Student: How does a binder grip exposed strands where greasy leucine and valine side chains lie among tyrosines and charged groups? That is the problem posed by this target, an ASCH domain-containing protein from Cyclobacteriaceae.

Target: MLLGFKKQFTGPILDGTKIFTIREKRKIEPKIGEKLHMYSGLRTKHTELISKEHTLTGIQTVNMLVSKSINRLKVVIYVDDSCLTETQLKMFIQSDGFENIEEFSDFWLEGIFYNKYGYRSIVKNNFVMYHWTGFRF

Starting 68-residue minibinder: MKKYHYLVIIITKGKILLKEFESDEEPDKLRISKIDDNQFSVDSIDGEKVSDYFVDSIEKVEIDEIIN

Computed backbone of the complex, before any changes:
């Protein structure tokens, strides 16, 4: 299974901080035990291998809302139809390779413009976690 | 122009739907009323319907005021 990452995730993948990736569900899902081929800069002249040592160990469903205004940030994440608690949300964000909820939110809101009411938001419903450790929510 | 803008966060069969409405009702003057398994309304505490929604199921509904 070929996985492309932004360069910012190279360190977190290599040091074991980032232990899963969130992707849109494929028409044909990968199988447990499939090798993960992880690259940064995929389909560019600066493509670099991150790791080929990991295998797919699990798949969990993800539904996510990120909504941000000047005074408010709201993040709601469901994993396998269960809402993450505040503690679980912090763990999710860190384990996905982000330092904090603001960085996570800005990543997902990239390219989403503020509407006339002064907020921007996204909803992601056809997404999954691809795991390469034994960790689960 | 209405005084408030609200988000309605609807959980239906593990999916998140996001809806919006505007109202002059203050946040503490709104309530959610389940009509049946596929419909709920947002009402004022005086019983006036402010908005209503049709969904595949109702697992959770949350109303959030947008402040910019």
């Amino acid at each position: 299974m070929l996985l492309g990452f932004k360069k910012q995730f190279t360190g977190p993948i290599l040091d074991g901080t980032k232990i899963f990736t969130i992707r849109e569900k494929r028409k044909i899902e990968p199988k447990i035990g499939e090798k993960l081929h992880m690259y940064s800069g995929l389909r560019t002249k600066h493509t670099e291998l991150i790791s080929k040592e990991h295998t797919l160990t699990g798949i969990q469903t993800v539904n996510m809302l990120v909504s941000k205004s000047i005074n408010r940030l709201k993040v709601v994440i469901y994993v396998d139809d269960s809402c993450l608690t505040e503690t679980q949300l912090k763990m999710f964000i860190q384990s996905d390779g982000f330092e904090n909820i603001e960085e996570f939110s800005d990543f997902w809101l990239e390219g989403i413009f503020y509407n006339k009411y002064g907020y921007r938001s996204i909803v992601k419903n056809n997404f999954v976690m691809y795991h390469w450790t034994g960790f689960r929510f | 122009m209405k005084k408030y803008h609200y988000l309605v966060i609807i959980i239906t069969k593990g999916k998140i739907l996001l809806k919006e409405f505007e109202s002059d009702e203050e946040p503490d003057k709104l309530r959610i009323s389940k009509i049946d398994d596929n419909q709920f309304s947002v009402d004022s505490i005086d019983g006036e319907k402010v908005s209503d929604y049709f969904v595949d199921s109702i697992e959770k509904v949350e109303i959030d005021e947008i402040i910019n």

Tutor: Every structure and binding effect here is a computed estimate, plausible perhaps, but not measured. Each design is compared with its parent, the best design so far.

Student: After G14N, does the binder bind more or less avidly?

Tutor: Less avidly, the prediction suggests. The binder's Gly14 makes a backbone hydrogen bond to target Asn63, which asparagine only grazes. This loop may need glycine's flexibility.

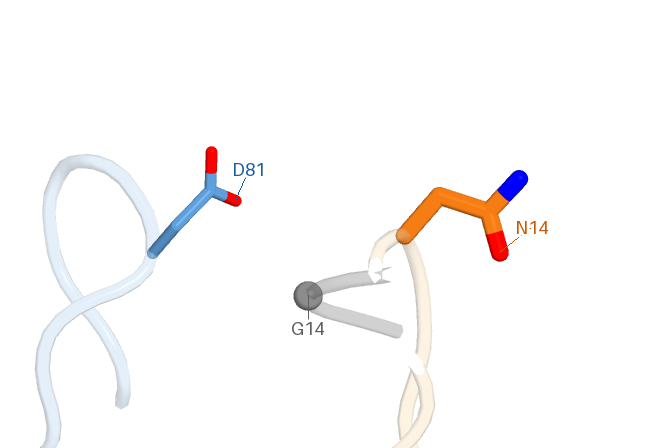
G14N near target Asp81, with the old residue gray, the new orange and the target's blue. Throughout, dashed lines are the polar contacts of just the one model drawn; the discussion ignores those that don't recur across predictions.

Student: Following I9M and E62T, how does binding compare?

Tutor: It is predicted to be worse. Methionine keeps target Leu65 but trades Lys74 for Val76, while threonine gives up the salt bridge to target Lys74. Either mutation could be responsible.

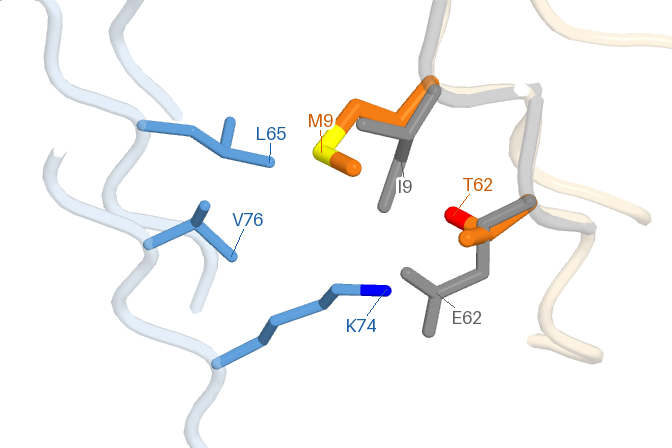
I9M and E62T with target Leu65, Lys74 and Val76.

Student: Would L7Y, K13F and I16E compromise the hold?

Tutor: Yes, severely, by prediction, and no reliable pose emerges. The binder's Ile16, on its second strand, nestles against target Met64, Leu65 and Val123, where a charge is probably unwelcome, though its effect is not isolated.

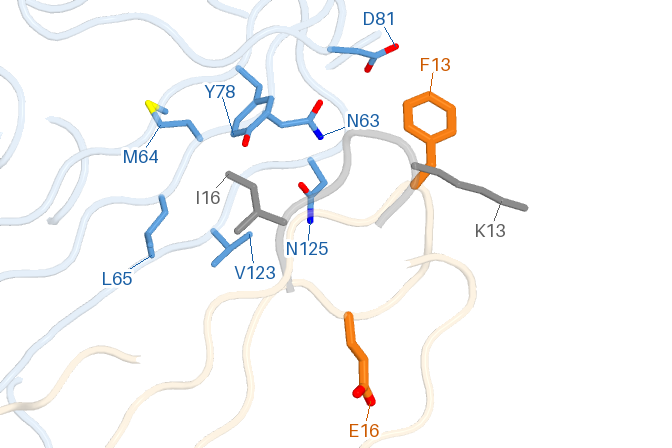
I16E and K13F laid onto the parent's pose, near target Leu65, Tyr78 and Val123.

Student: Do G14A and L18E make a better or worse binder?

Tutor: A worse one, as modelled, with its placement uncertain. Alanine may strain the loop, and glutamate replaces a leucine that rests on the target's nonpolar Leu65 and Val123.

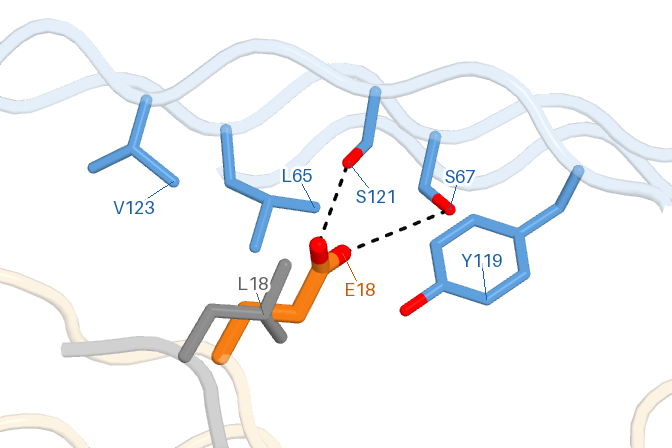
L18E with target Leu65, Ser121 and Val123.

Student: Describe how the H5F variant binds.

Tutor: Much like the parent, in the prediction. Either ring leans from the binder's first strand onto target Tyr117, and histidine stays.

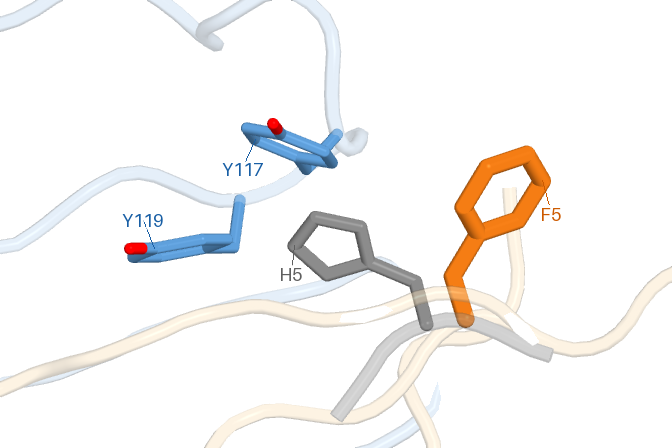
H5F with target Tyr117 and Tyr119.

Student: After L18K, E65D and N68Y, is binding more or less avid?

Tutor: Apparently neither; predicted binding looks unchanged. The binder's Lys18 hydrogen-bonds to target Ser121 and its Asp65 pairs with target Arg72, but contact with target Leu65, a salt bridge to Lys74 and a hydrogen bond to Tyr117 are among the losses. These may cancel, and the parent stands.

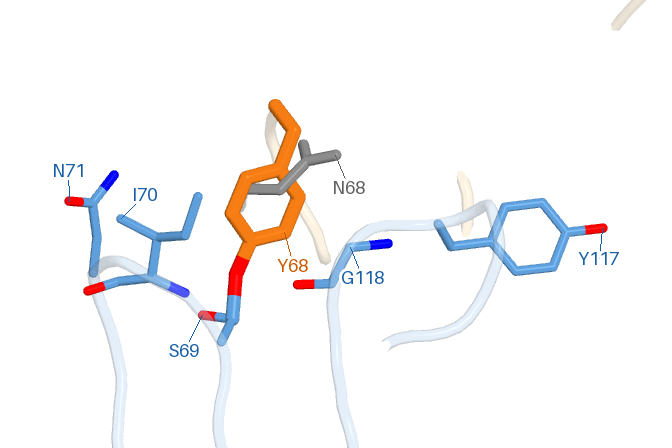
N68Y with target Ser69, Asn71 and Tyr117.

Student: Following I16M, E20Y and E22D, how does the binder compare?

Tutor: It is expected to bind worse, and its position is unresolved. The mutations replace the well-packed Ile16 and the binder glutamates that hydrogen-bond to target Tyr119 and Tyr117, so the blame cannot be divided.

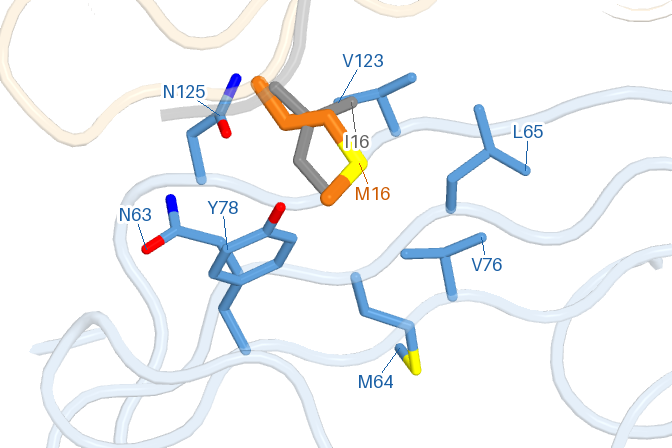
I16M with target Met64, Leu65 and Val123.

Student: Would E65D alone compromise the hold?

Tutor: Unlikely; the predicted hold tightens greatly, and this design becomes the parent. Glutamate, on the binder's sixth strand, only brushes target Arg72, whereas the shorter aspartate makes a salt bridge and a backbone hydrogen bond with it. The binder's Ile66 also takes over a backbone bond to target Ser69. The accompanying mutations presumably masked this benefit before.

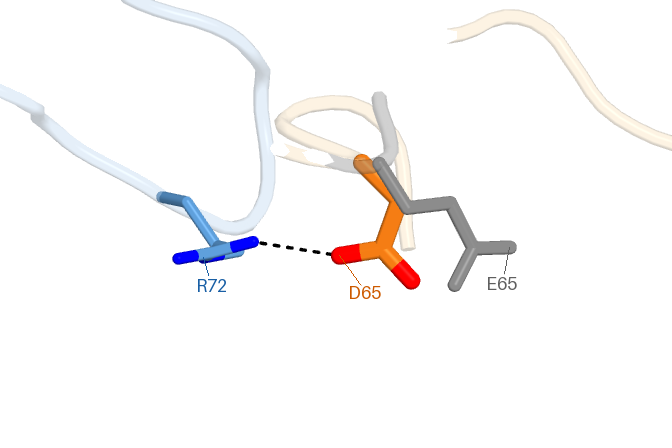
E65D with target Arg72.

Student: Do H5F and E62I make this a better or worse binder?

Tutor: A much worse one, by prediction. Phenylalanine keeps target Tyr117 but loses Tyr119, which histidine reaches in this parent. Isoleucine cannot form the salt bridge to target Lys74. Since H5F was neutral earlier, the missing charge is the likelier cause, although the parent has changed.

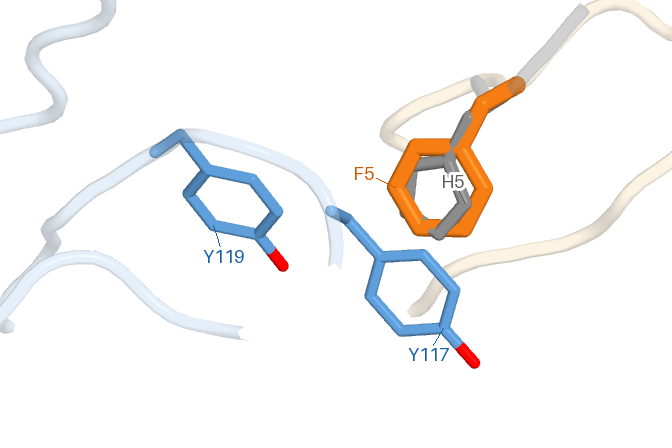
H5F with target Tyr117 and Tyr119.

Student: Describe how the L7M variant binds beside the parent.

Tutor: Its computed binding is about the same. Methionine keeps leucine's contact with target Tyr119 and also reaches Ser67, to no evident benefit, so leucine remains.

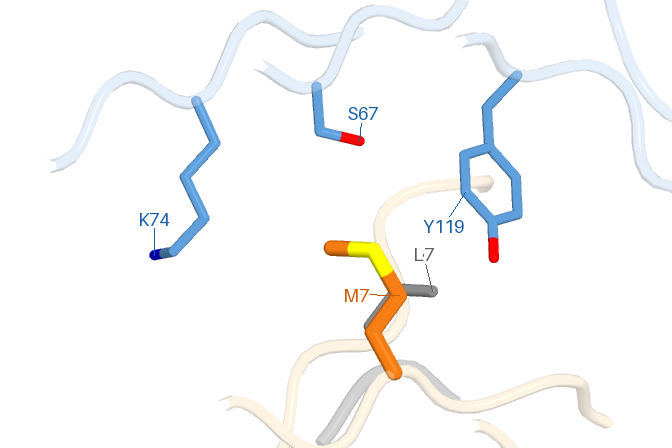
L7M with target Ser67, Lys74 and Tyr119.

Student: After H5V and I67L, does it bind more or less avidly?

Tutor: More avidly, it seems from the prediction, and both mutations carry forward. Valine touches target Tyr117 and Tyr119 as histidine does. In the binder's tail, position 67 exchanges packing against target Tyr119 for a backbone hydrogen bond to Asn71. That may seat the tail better, but neither mutation is isolated.

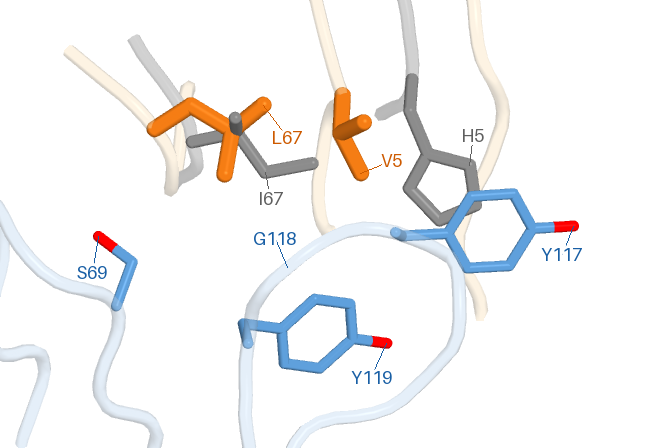
I67L and H5V with target Ser69, Tyr117 and Tyr119.

Student: Following I9N, how does it compare with the parent?

Tutor: It is predicted to bind far worse. The binder's Ile9 lies against target Leu65 and Lys74, while asparagine reaches only Leu65. A polar amide probably pays to shed its water here and finds no hydrogen-bond partner in return.

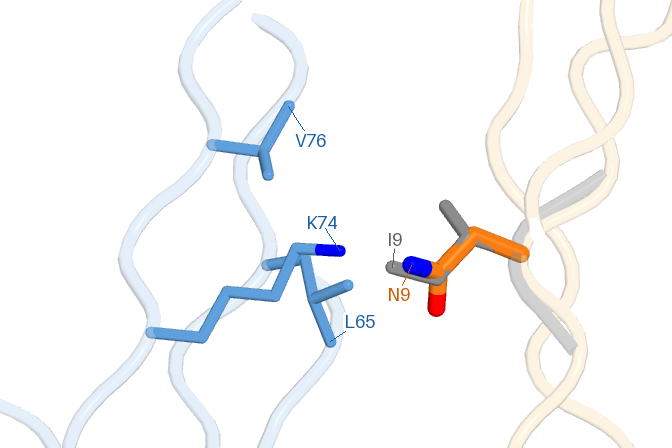
I9N with target Leu65, Lys74 and Val76.

Student: Would I9Y, G14P and E62H loosen the hold?

Tutor: Yes, drastically, as modelled, leaving no trustworthy pose. Tyrosine may crowd target Leu65, proline restricts the loop's backbone, and histidine lacks the negative charge that pairs with target Lys74. Any could contribute.

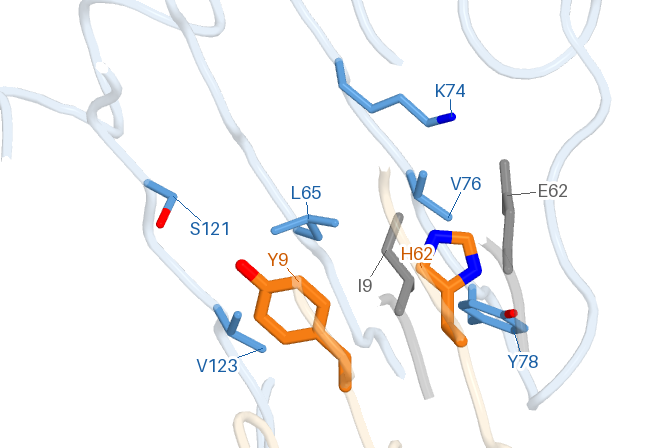
I9Y and E62H with target Leu65, Lys74, Val76 and Tyr78.

Student: Does F21L give a better or worse binder?

Tutor: A worse one, by prediction. Neither residue steadily touches the target, so direct contacts don't explain it. The smaller side chain may alter the binder's own packing: among other shifts, its Val5 leaves target Tyr119 and its Leu18 leaves target Leu65.

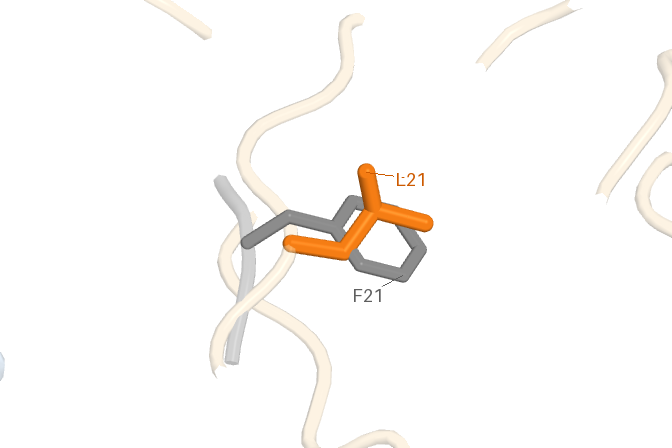
F21L, with no target residue near enough to draw.

Student: Describe how the variant with I16T, K60F and E62A binds.

Tutor: Far more weakly, in the prediction, and in a shifted pose. Threonine hydrogen-bonds to target Asp81 but abandons Met64, Leu65 and Val123. Alanine drops the salt bridge to target Lys74, and phenylalanine finds no lasting contact. The new polar bonds apparently cannot repay these losses.

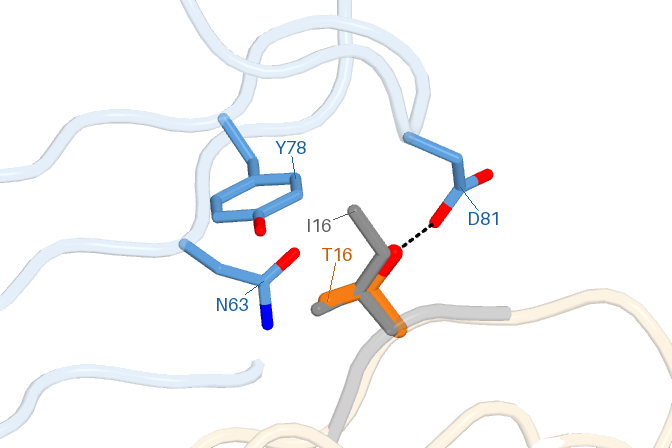
I16T with target Asn63, Tyr78 and Asp81, the old binder laid onto the new pose.

Student: After D46S, is binding more or less avid?

Tutor: Neither, as computed, so the parent stays. This binder loop position makes no sustained target contact with either side chain.

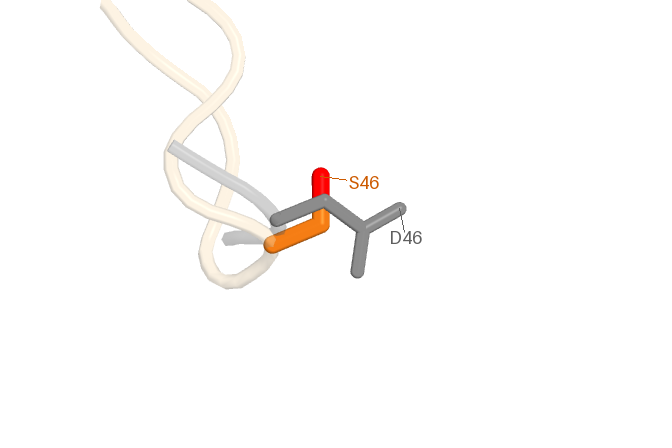
D46S, with no target residue close enough to show.

Student: Following L7A, I11T and L67E, how does binding compare?

Tutor: It is expected to be far worse. Alanine no longer reaches target Tyr119, and glutamate loses the backbone bond to target Asn71. Threonine adds a hydrogen bond to target Tyr78, seemingly too little to compensate.

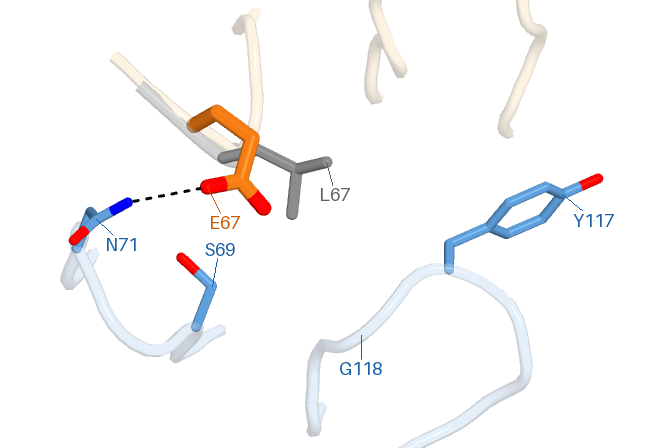
L67E with target Ser69, Asn71 and Tyr117.

Student: Would L7Q, I11F and D64F compromise the hold?

Tutor: Unlikely; the modelled hold tightens, making this the new parent. Glutamine keeps target Tyr119 and hydrogen-bonds to Ser67. The binder's Phe11 extends beyond target Tyr78 to Asn63 and Asp81. Its Phe64 surrenders salt bridges to target Arg72 and Lys74 but rests against both, perhaps on their long hydrocarbon stems. The credit belongs to the set.

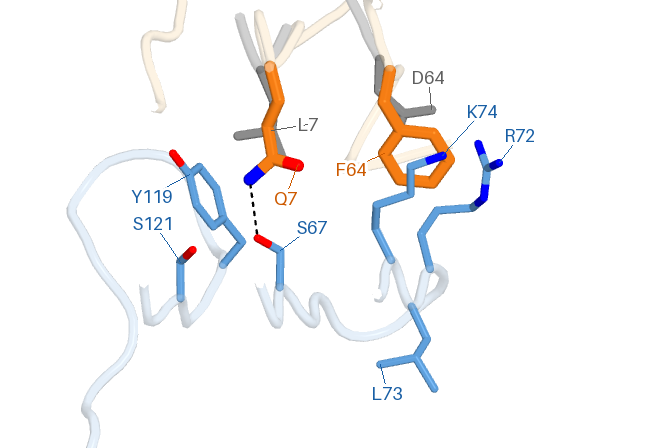
D64F and L7Q with target Ser67, Arg72, Lys74 and Tyr119.

Student: Does L18V make it a better or worse binder?

Tutor: Neither; predicted binding stays comparable. The smaller valine still reaches target Leu65 and Val123, and leucine is retained.

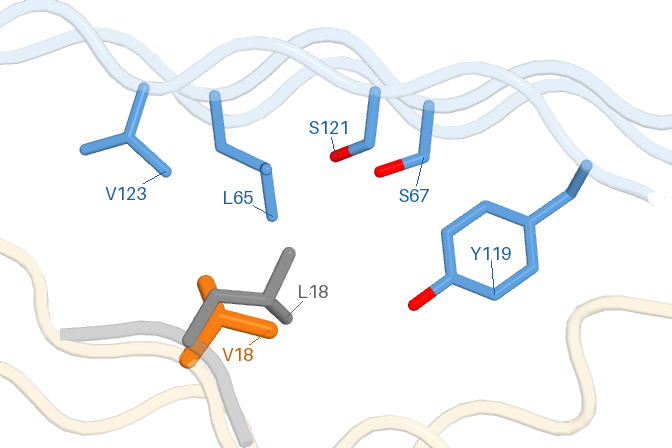
L18V with target Leu65, Ser121 and Val123.

Student: Which design is best overall?

Tutor: The one carrying H5V, L7Q, I11F, D64F, E65D and I67L. It has a confidently modelled interface and is predicted to bind far better than the start.

Final sequence: MKKYVYQVIIFTKGKILLKEFESDEEPDKLRISKIDDNQFSVDSIDGEKVSDYFVDSIEKVEIFDILN

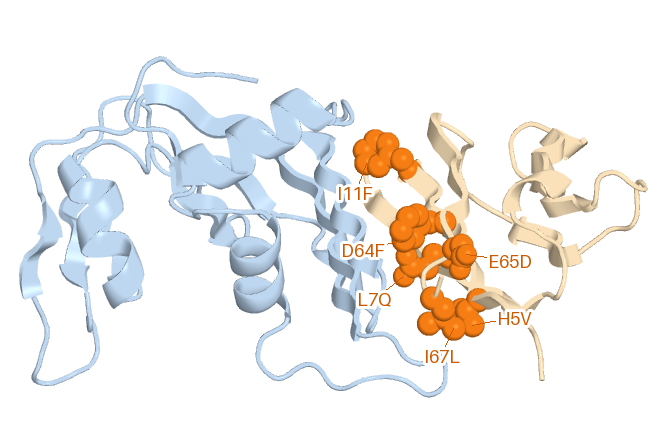
The final complex, with the target pale blue, the binder pale orange and the side chains that differ from the start as orange spheres.

Student: So what does this target want from a binder?

Tutor: The predictions favor a nonpolar centre, with the binder's Ile9 and Ile16 against target Leu65, and leucine or valine at position 18. Beside it they favor well-placed acids: binder Glu62 for target Lys74 and, most clearly, the short Asp65 for target Arg72. They also favor Gly14 in the binder's loop and a tail whose backbone bonds to target Ser69 and Asn71.

Binder Val5 with Leu67 is favored as a pair, and Gln7, Phe11 and Phe64 as a group, together covering the target's tyrosines and basic side chains. The predictions argue against polar residues at binder position 9 and probably 16, against removing the charge at 62, and against replacing Gly14 or shrinking Phe21, which appears to matter without steadily touching the target.